Designing an antibody Fv against a Vibrionaceae excisionase

This site on a Vibrionaceae excisionase poses a mixed chemical problem. Its helices present hydrophobic side chains beside acidic ones, while a short loop exposes backbone groups, so a binder has to cover greasy surface without stranding polar atoms. All structures and binding outcomes here are computed predictions, not measurements.

Target sequence: MELLTLPANKWVGSNIVTATFGLTEEALNNYRQKVWQQGKHYLKIGTSGEASLRKAKIVYNIAEINTWIESYPQQ

Starting design: VH: EVQLQQSGPELVKPGASVKMSCKASGYDFTFIILHWVKQKPGQGLEWIGYIEPGSGETKYNEKFKGKATLTSDKSSSTAYMELSSLASEDSAVYYCARFNFRKGLLYWGQGTLVTVSA VL: NIMMTQSPSSLAVSAGEKVTMSCKSSQSLLFSDLAIILLAWYQQKPGQSPKLLIYWASKRESGVPDRFTGSGSGTDFTLTISSVQAEDLAVYYCHQTLSGPTFGGGTKLEIK

Backbone model:
């Protein structure tokens, strides 16, 4: 018997980031390119085992993004 | 300062369509999703959907699929909602609203009144 | 889709009285990864757009008077006004943003 009481995973798709913070894909792309660190705020993973810049699925560390947002000027 | 300025009231006939606007200023228009909310007179708030203004990607409340169409024009920082096949139940005030991305819908437009009258 | 149920649908009280209103969700609004609760409260005065009062179930938005208190967790949430004033005449809505954002049906507050 196994209880499924553990919290959700550390790495989430962009839909969860949008639902939590309202950030668009364009914002996420901009932040990945300019301020966020791969391995910390996001990861690129290959859907077929390939990790390429143009074909990789991108997942986000929601906790690290929240920490970054808390330092962001209110707008 | 963040501002959402909506287009003026509309008086329309049943069966017609109407397109209203929401002009955003004071922030990066394409970085934050924009919500649309319906409120019939004397009734509650009903979420219609949202748009990602840069990509144009949308998500709709199932109730409004086929009724509402959300679009945007990033060159003018303006979002649009078109309502089709208007009927009396579509008479309402329609709001656009934006997240403050740490909170909720902090910024609201003033609303656009749509009156459907035979 | 997350159902939001508010009660009562309306109430009337005298100025100075304490008011409590309820919001219930069909599933937990806890986002455990960040230990935040994706529940907000809005005030809508007659003829005005909604105004954000409370976010994350209990955090007061800037400029919101101390008499407004949000509380609750899981699926049960409460908005309390400790000493109602005449300007608090409004409809109050709860709102979840965890999955497919939805509003509660509202609680109308009238001042006798």
């Amino acid at each position: 018997m196994e209880l499924l009481t553990l919290p959700a995973n550390k790495w989430v798709g962009s839909n969860i980031v949008t639902a939590t913070f309202g950030l668009t894909e364009e914002a996420l792309n901009n932040y990945r390119q300019k301020v966020w660190q791969q391995g910390k705020h996001y990861l690129k993973i290959g859907t077929s085992g390939e990790a390429s810049l143009r074909k990789a699925k991108i997942v986000y560390n929601i906790a690290e993004i929240n920490t970054w947002i808390e330092s962001y000027p209110q707008q | 300062e963040v501002q959402l300025q909506q287009s003026g009231p509309e008086l329309v006939k049943p069966g017609a369509s109407v397109k209203m606007s929401c002009k955003a200023s004071g922030y990066d228009f394409t970085f934050i999703i924009l919500h649309w909310v319906k409120q019939k007179p004397g009734q509650g708030l009903e979420w219609i959907g949202y748009i990602e203004p840069g990509s144009g990607e949308t998500k709709y409340n199932e109730k409004f699929k086929g009724k509402a169409t959300l679009t945007s024009d990033k060159s003018s920082s303006t979002a649009y909602m078109e309502l089709s096949s208007l009927a009396s139940e579509d008479s309402a005030v329609y709001y656009c609203a934006r997240f403050n991305f740490r909170k909720g819908l902090l910024y609201w437009g003033q609303g656009t009144l749509v009156t459907v009258s035979a | 889709n997350i159902m939001m149920t508010q009660s009562p649908s309306s109430l009337a009280v005298s100025a100075g009285e304490k008011v409590t209103m309820s919001c219930k969700s069909s599933q937990s609004l806890l986002f455990s990864d960040l230990a935040i609760i994706l529940l907000a409260w809005y005030q809508q005065k007659p003829g005005q757009s909604p105004k954000l009062l409370i976010y994350w179930a209990s955090k007061r938005e800037s400029g919101v008077p101390d008499r407004f208190t949000g509380s609750g967790s899981g699926t049960d949430f409460t908005l309390t006004i400790s000493s109602v004033q005449a300007e608090d005449l409004a409809v109050y809505y709860c709102h979840q943003t965890l999955s497919g954002p939805t509003f509660g049906g509202g609680t109308k507050l009238e001042i006798k």

Binder residues are marked VH or VL, and unmarked residues are the target's. Numbering is sequential along each chain. At the start, VH F31 and VH I33 pair their backbones with the target loop at T24 and G22, and VL F31 and VL L34 cover helical surface around I62. Each candidate is compared with the parent sequence, the best design so far.

Q: Are VL S32A and VL D33P together a gain or a loss for binding?

A: Seemingly neither; the prediction is a wash, and the parent sequence stays. VL S32 only grazes P7, and alanine makes no lasting contact. VL D33 brushes V12 and I62, while proline brushes N9 and I62, exchanging one marginal fit for another.

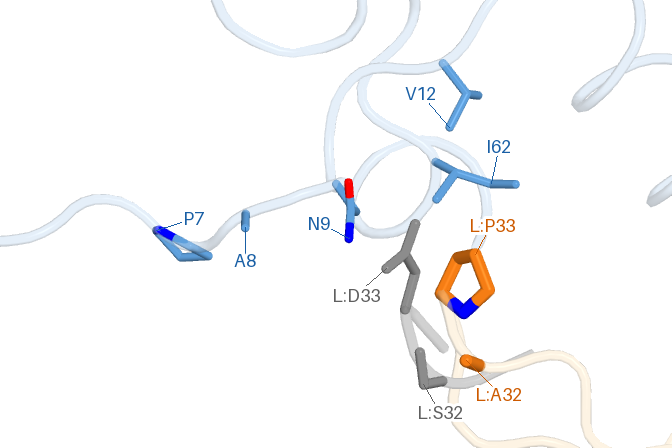
VL D33P and VL S32A near P7, A8, N9, V12 and I62, with old side chains gray, new ones orange and target residues blue. Here and below, any dashes link polar atoms that lie close in one sampled model; a bond that most other predictions lack is treated as absent in the text.

Q: Is the candidate with VH F31I and VH F99I better, worse or the same?

A: Predicted to be worse. In the parent sequence, VH F31 lies against E26, A27, N30 and Y31, and VH F99 against F21 and G22. Isoleucine may lack the reach of these rings, but the candidate cannot be placed reliably, and the two effects cannot be separated.

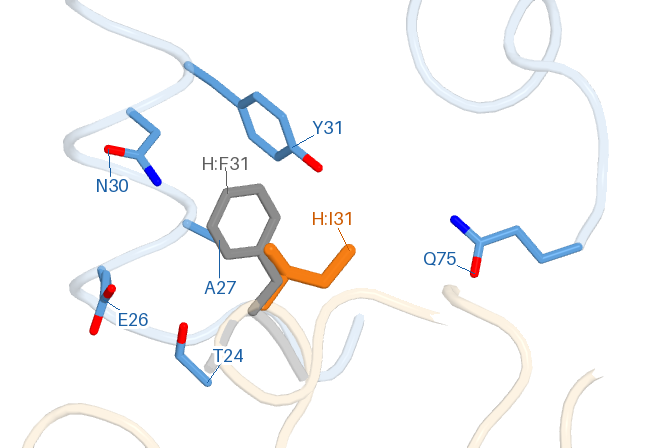
VH F31I with T24, E26, A27, N30, Y31 and Q75.

Q: Is binding enhanced by VH I33A?

A: No, predicted binding is greatly diminished. VH I33 rests on T18 and G22 and shares a backbone hydrogen bond with G22. Alanine has the same backbone groups, so the missing bulk is the likely cause, although how this candidate sits is uncertain.

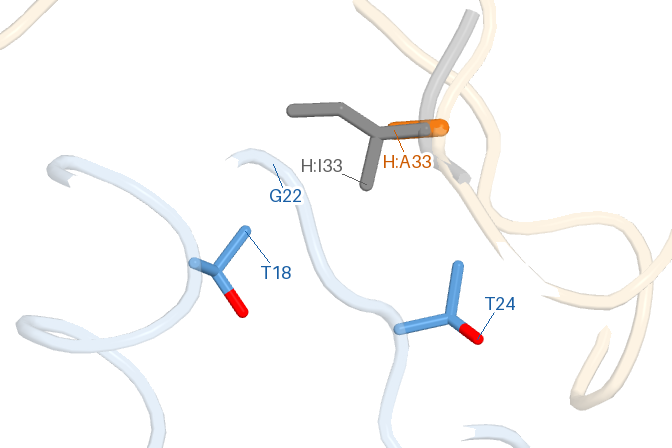
VH I33A laid onto the parent's pose, with T18, G22 and T24.

Q: If we introduce VH E52D and VL D33Y, should we expect the binder to improve?

A: Yes, improvement is expected, and this candidate becomes the parent sequence. Where VL D33 hardly reaches the target, tyrosine lies against N9, V12, I16 and I62, a largely hydrophobic patch that should suit a ring better than a charge. The shorter VH D52 keeps contact with T24 but loses a hydrogen bond to the E25 backbone. The tyrosine offers a plausible explanation, but neither edit is tested alone.

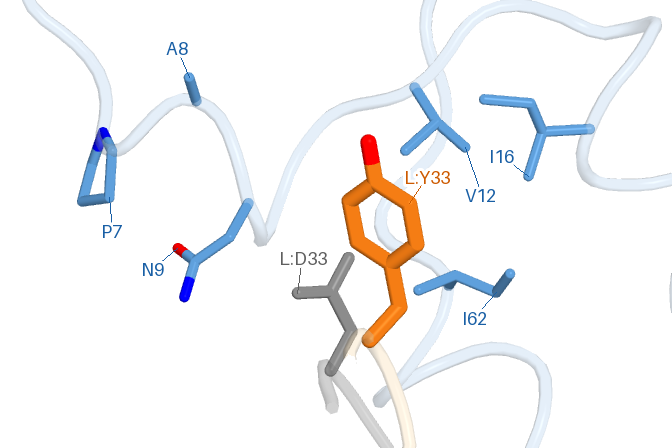
VL D33Y with P7, A8, N9, V12, I16 and I62.

Q: Would you call VH P53R a gain or a loss?

A: A large predicted loss. VH P53 only skims T24, and the arginine candidate has no dependable placement, so contacts do not explain the result. Proline may help by restraining its own loop.

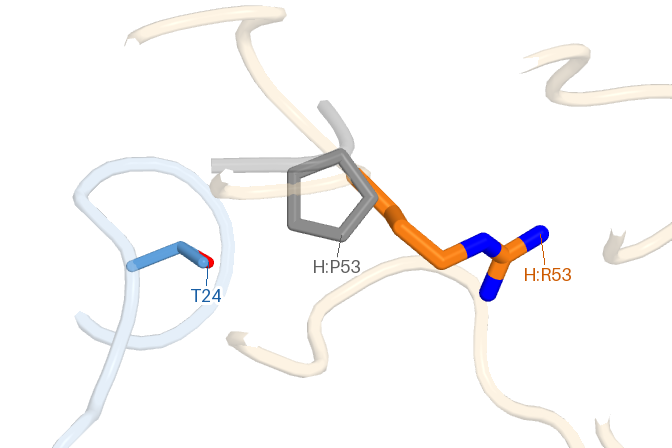
VH P53R laid onto the parent's pose, beside T24.

Q: Is VH R102Y better than, worse than or the same as the parent sequence?

A: Worse, as modelled. Here VH R102 touches F21, hydrogen-bonds to N66 and forms a salt bridge with E70. Tyrosine lies against F21 and I69 but gives up both polar links, which its ring apparently does not repay.

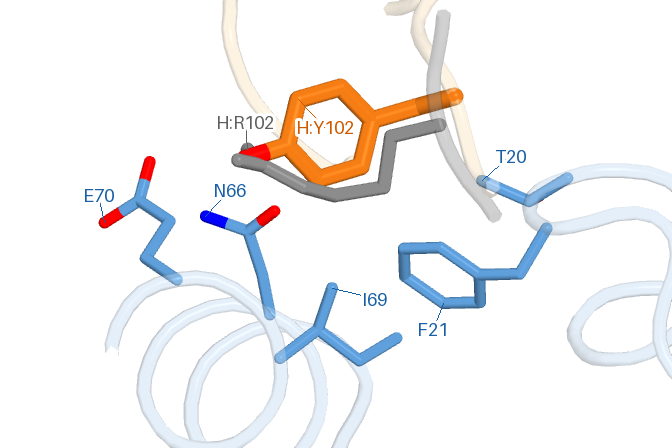
VH R102Y with T20, F21, N66, I69 and E70.

Q: Do VH F31Y and VH G54L enhance binding?

A: No, computed binding is much diminished, and no reliable arrangement emerges. Tyrosine adds a hydroxyl to a ring already fitted against E26, A27, N30 and Y31. Leucine adds bulk where VH G54 just reaches E26. Either could crowd the interface.

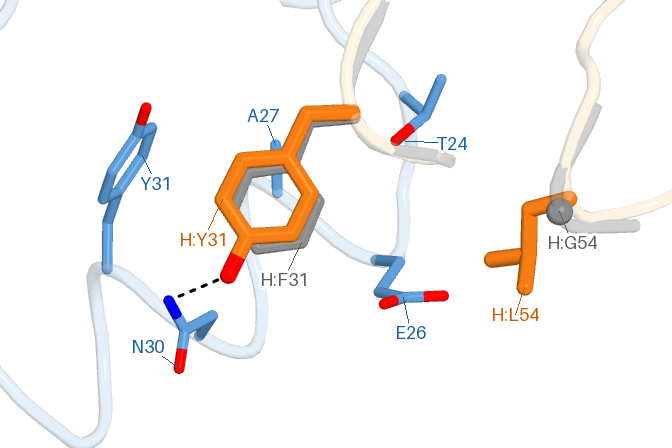
VH F31Y and VH G54L with T24, E26, A27, N30 and Y31.

Q: Should we expect VH F31L to improve the binder?

A: No, expect a decline. Leucine keeps the backbone pairing with T24 and the contacts with E26 and A27, but loses N30, Y31 and a further hydrogen bond to T24. This single edit suggests that hydrophobicity is not enough, and that the ring's reach along the helix matters.

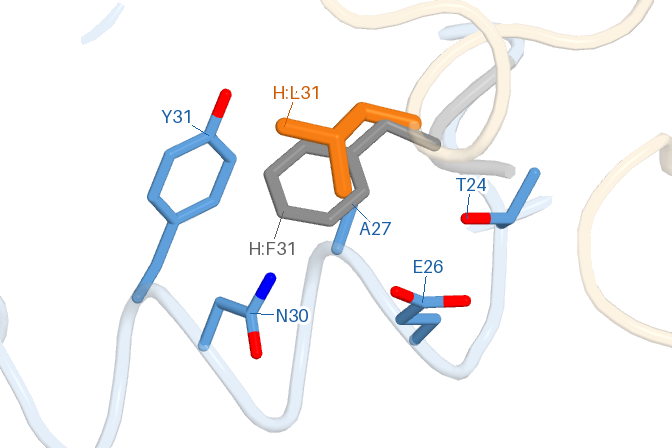
VH F31L with T24, E26, A27, N30 and Y31.

Q: Do VH I32F and VH F99Q amount to a gain or a loss?

A: A predicted gain, and both enter the parent sequence. VH I32 only brushes G22, L23 and T24, whereas phenylalanine settles against L23, as VH I33 now does too. VH Q99 retains contact with G22 and adds a hydrogen bond to the T20 backbone. Better hydrophobic cover, the new polar link or both could be responsible.

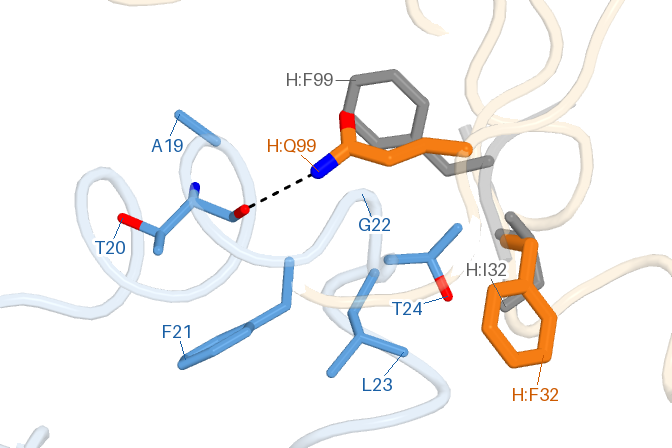
VH F99Q and VH I32F with A19, T20, F21, G22, L23 and T24.

Q: Does VH R102G leave binding better, worse or the same?

A: Better, by prediction, and the edit is carried forward. In the parent sequence, VH R102 still touches F21 but no longer bonds to N66 or E70. Glycine scarcely meets T20 and F21, and the VH Q99 hydrogen bond and the VH I33 contact with L23 disappear. Contacts therefore do not explain the gain; perhaps shedding a large side chain lets the binder's loop settle.

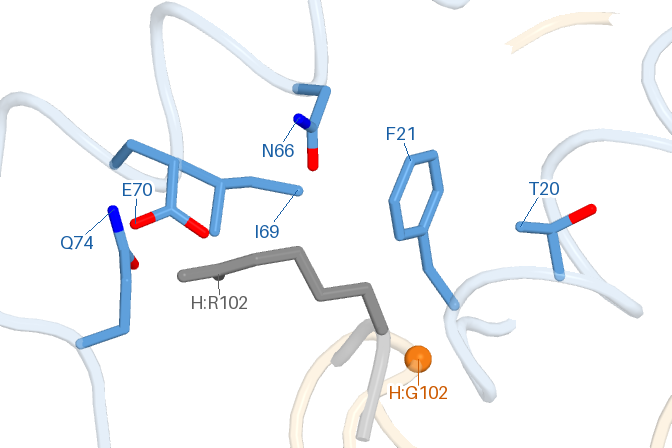
VH R102G with T20, F21, N66, I69, E70 and Q74.

Q: Is binding enhanced by VH P53L with VH Y107R?

A: No, it is predicted to fall sharply. Leucine grazes T24 just as proline does, and VH R107 gains a hydrogen bond to the Q75 backbone where tyrosine has no stable contact. Neither accounts for the fall. A structural role for VH P53 would fit both of its replacements, though the second edit may contribute.

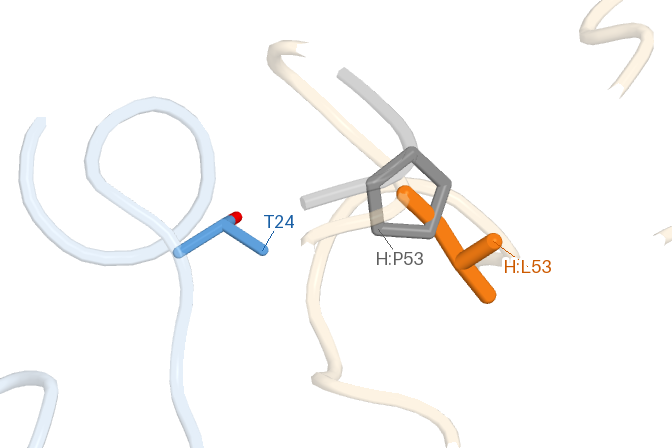
VH P53L beside T24.

Q: If we introduce VH I33A and VH K103P, should we expect improvement?

A: No, expect a steep decline. Alanine loses the backbone hydrogen bond and close fit of VH I33 with G22. Proline removes the salt bridge from VH K103 to E70 and merely brushes T20. The binder also shifts on the target, and VL F31 lets go of T20 and I62.

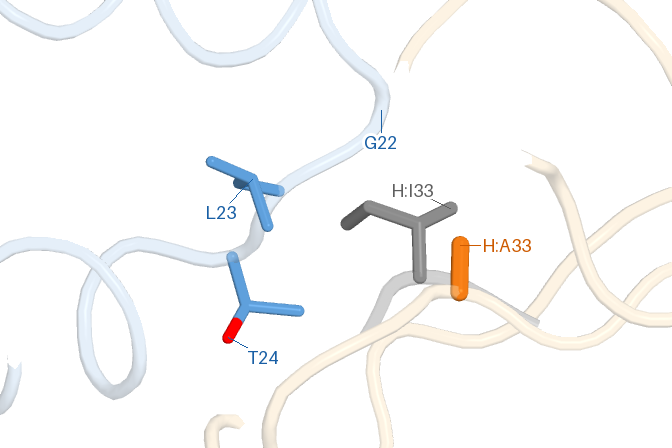
VH I33A with G22, L23 and T24.

Q: Is the pair VH G102T and VL L34D a gain or a loss?

A: A loss, as computed. Threonine fits more closely than glycine against T20 and F21 and hydrogen-bonds to N66. Aspartate keeps the contacts of VL L34 with I62 and A63 but loses F21 and N66. A charge on this hydrophobic surface is probably costly, though restoring a side chain at VH 102 may also hurt.

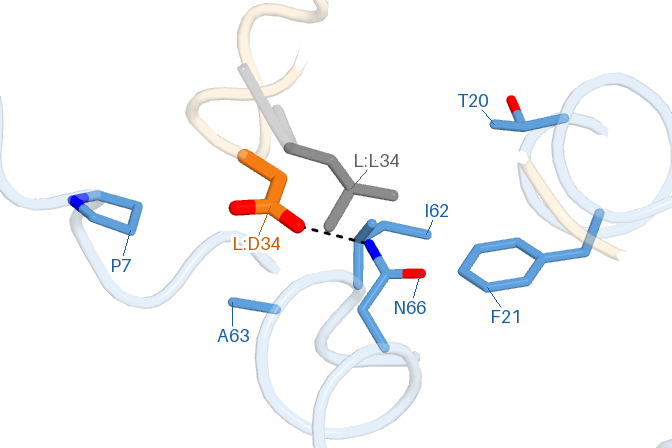
VL L34D with P7, T20, F21, I62, A63 and N66.

Q: Is VH K103P alone better, worse or the same?

A: Far worse in the prediction. The salt bridge to E70 disappears, and proline finds no lasting contact. The lost charge pair is a likely cause, but proline could also distort the binder's loop.

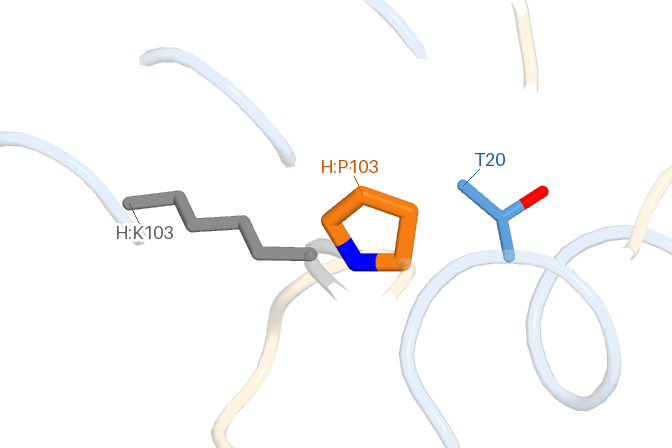
VH K103P near T20, with the old binder laid onto the new pose.

Q: Do VH R98N and VH G102W enhance binding?

A: No, modelled binding is greatly diminished. The shorter asparagine loses the hydrogen bond from VH R98 to the Q75 backbone. Tryptophan, unlike glycine, presses against F21 and I69 and hydrogen-bonds to N66, yet this does not rescue the candidate. The lost bond, the added bulk or both may be at fault.

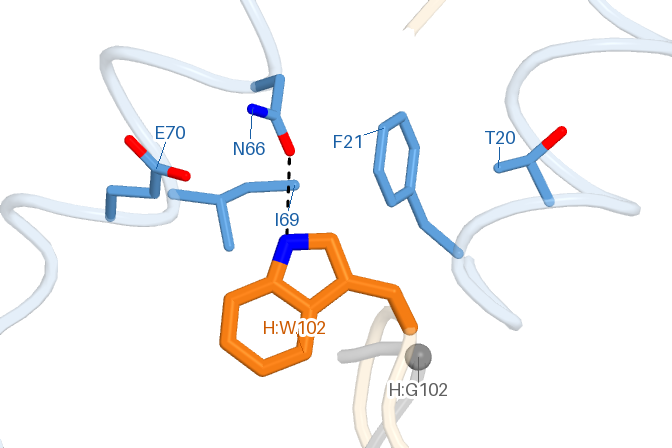
VH G102W with T20, F21, N66, I69 and E70.

Q: Should we expect the binder to improve with VH L106K?

A: No, expect no meaningful change, and the edit is not kept. Neither leucine nor lysine stays in touch with the target, which probably explains why the added charge matters little.

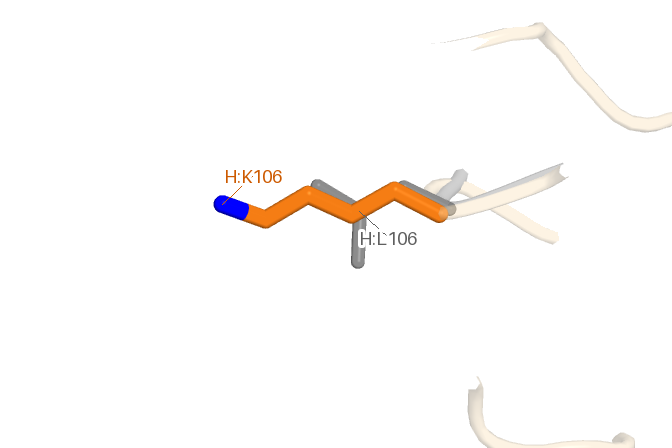
VH L106K, with no target residue close enough to be drawn.

Q: Would you call VH T30N with VH D52A a gain or a loss?

A: Seemingly neither; predicted binding is about level, so the parent sequence stands. Asparagine keeps the backbone hydrogen bond to T24 but rests against E26 instead of bonding to it. Alanine loosens the contact with T24, and VH F31 loses touch with Y31. These contacts appear dispensable, unless the edits offset each other.

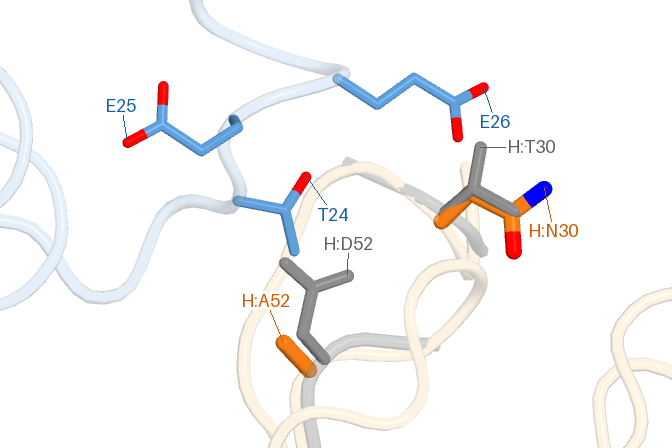
VH T30N and VH D52A with T24, E25 and E26.

The best design overall carries VH I32F, VH E52D, VH F99Q, VH R102G and VL D33Y. It is predicted to bind far better than the starting design, and its interface is modelled with confidence.

Final design: VH: EVQLQQSGPELVKPGASVKMSCKASGYDFTFFILHWVKQKPGQGLEWIGYIDPGSGETKYNEKFKGKATLTSDKSSSTAYMELSSLASEDSAVYYCARQNFGKGLLYWGQGTLVTVSA VL: NIMMTQSPSSLAVSAGEKVTMSCKSSQSLLFSYLAIILLAWYQQKPGQSPKLLIYWASKRESGVPDRFTGSGSGTDFTLTISSVQAEDLAVYYCHQTLSGPTFGGGTKLEIK

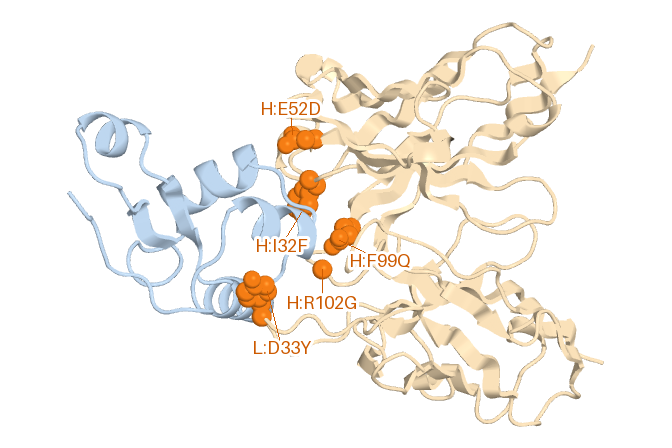
The whole final complex, with the target pale blue, the binder pale orange and side chains that differ from the start as orange spheres.

The predictions favor a binder that pairs backbone to backbone with the target's short loop and the adjoining helix end: VH F31 with T24, VH I33 with G22, and VH F101 with F21. Side chains appear to support that pairing. Phenylalanine at VH 31 reaches N30 and Y31, and isoleucine at VH 33 does much better than alanine.

Around this core, they favor hydrophobic cover, with VH F32 on L23, VL Y33 on V12 and I16, and VL L34 on F21 and I62. The evidence for these, as for VH Q99 beside G22, comes from paired edits. Long basic side chains supply polar links, VH K103 to E70 and VH R98 to the Q75 backbone, while glycine is the best residue tried at VH 102.

They argue against shrinking VH F31 or VH I33, replacing VH P53, or putting proline at VH 103, and less directly against an acid at VL 34 or a shorter residue at VH 98. VH 30, VH 52 and VH 106 look more tolerant. Added contacts alone, especially from a side chain at VH 102, do not ensure better predicted binding.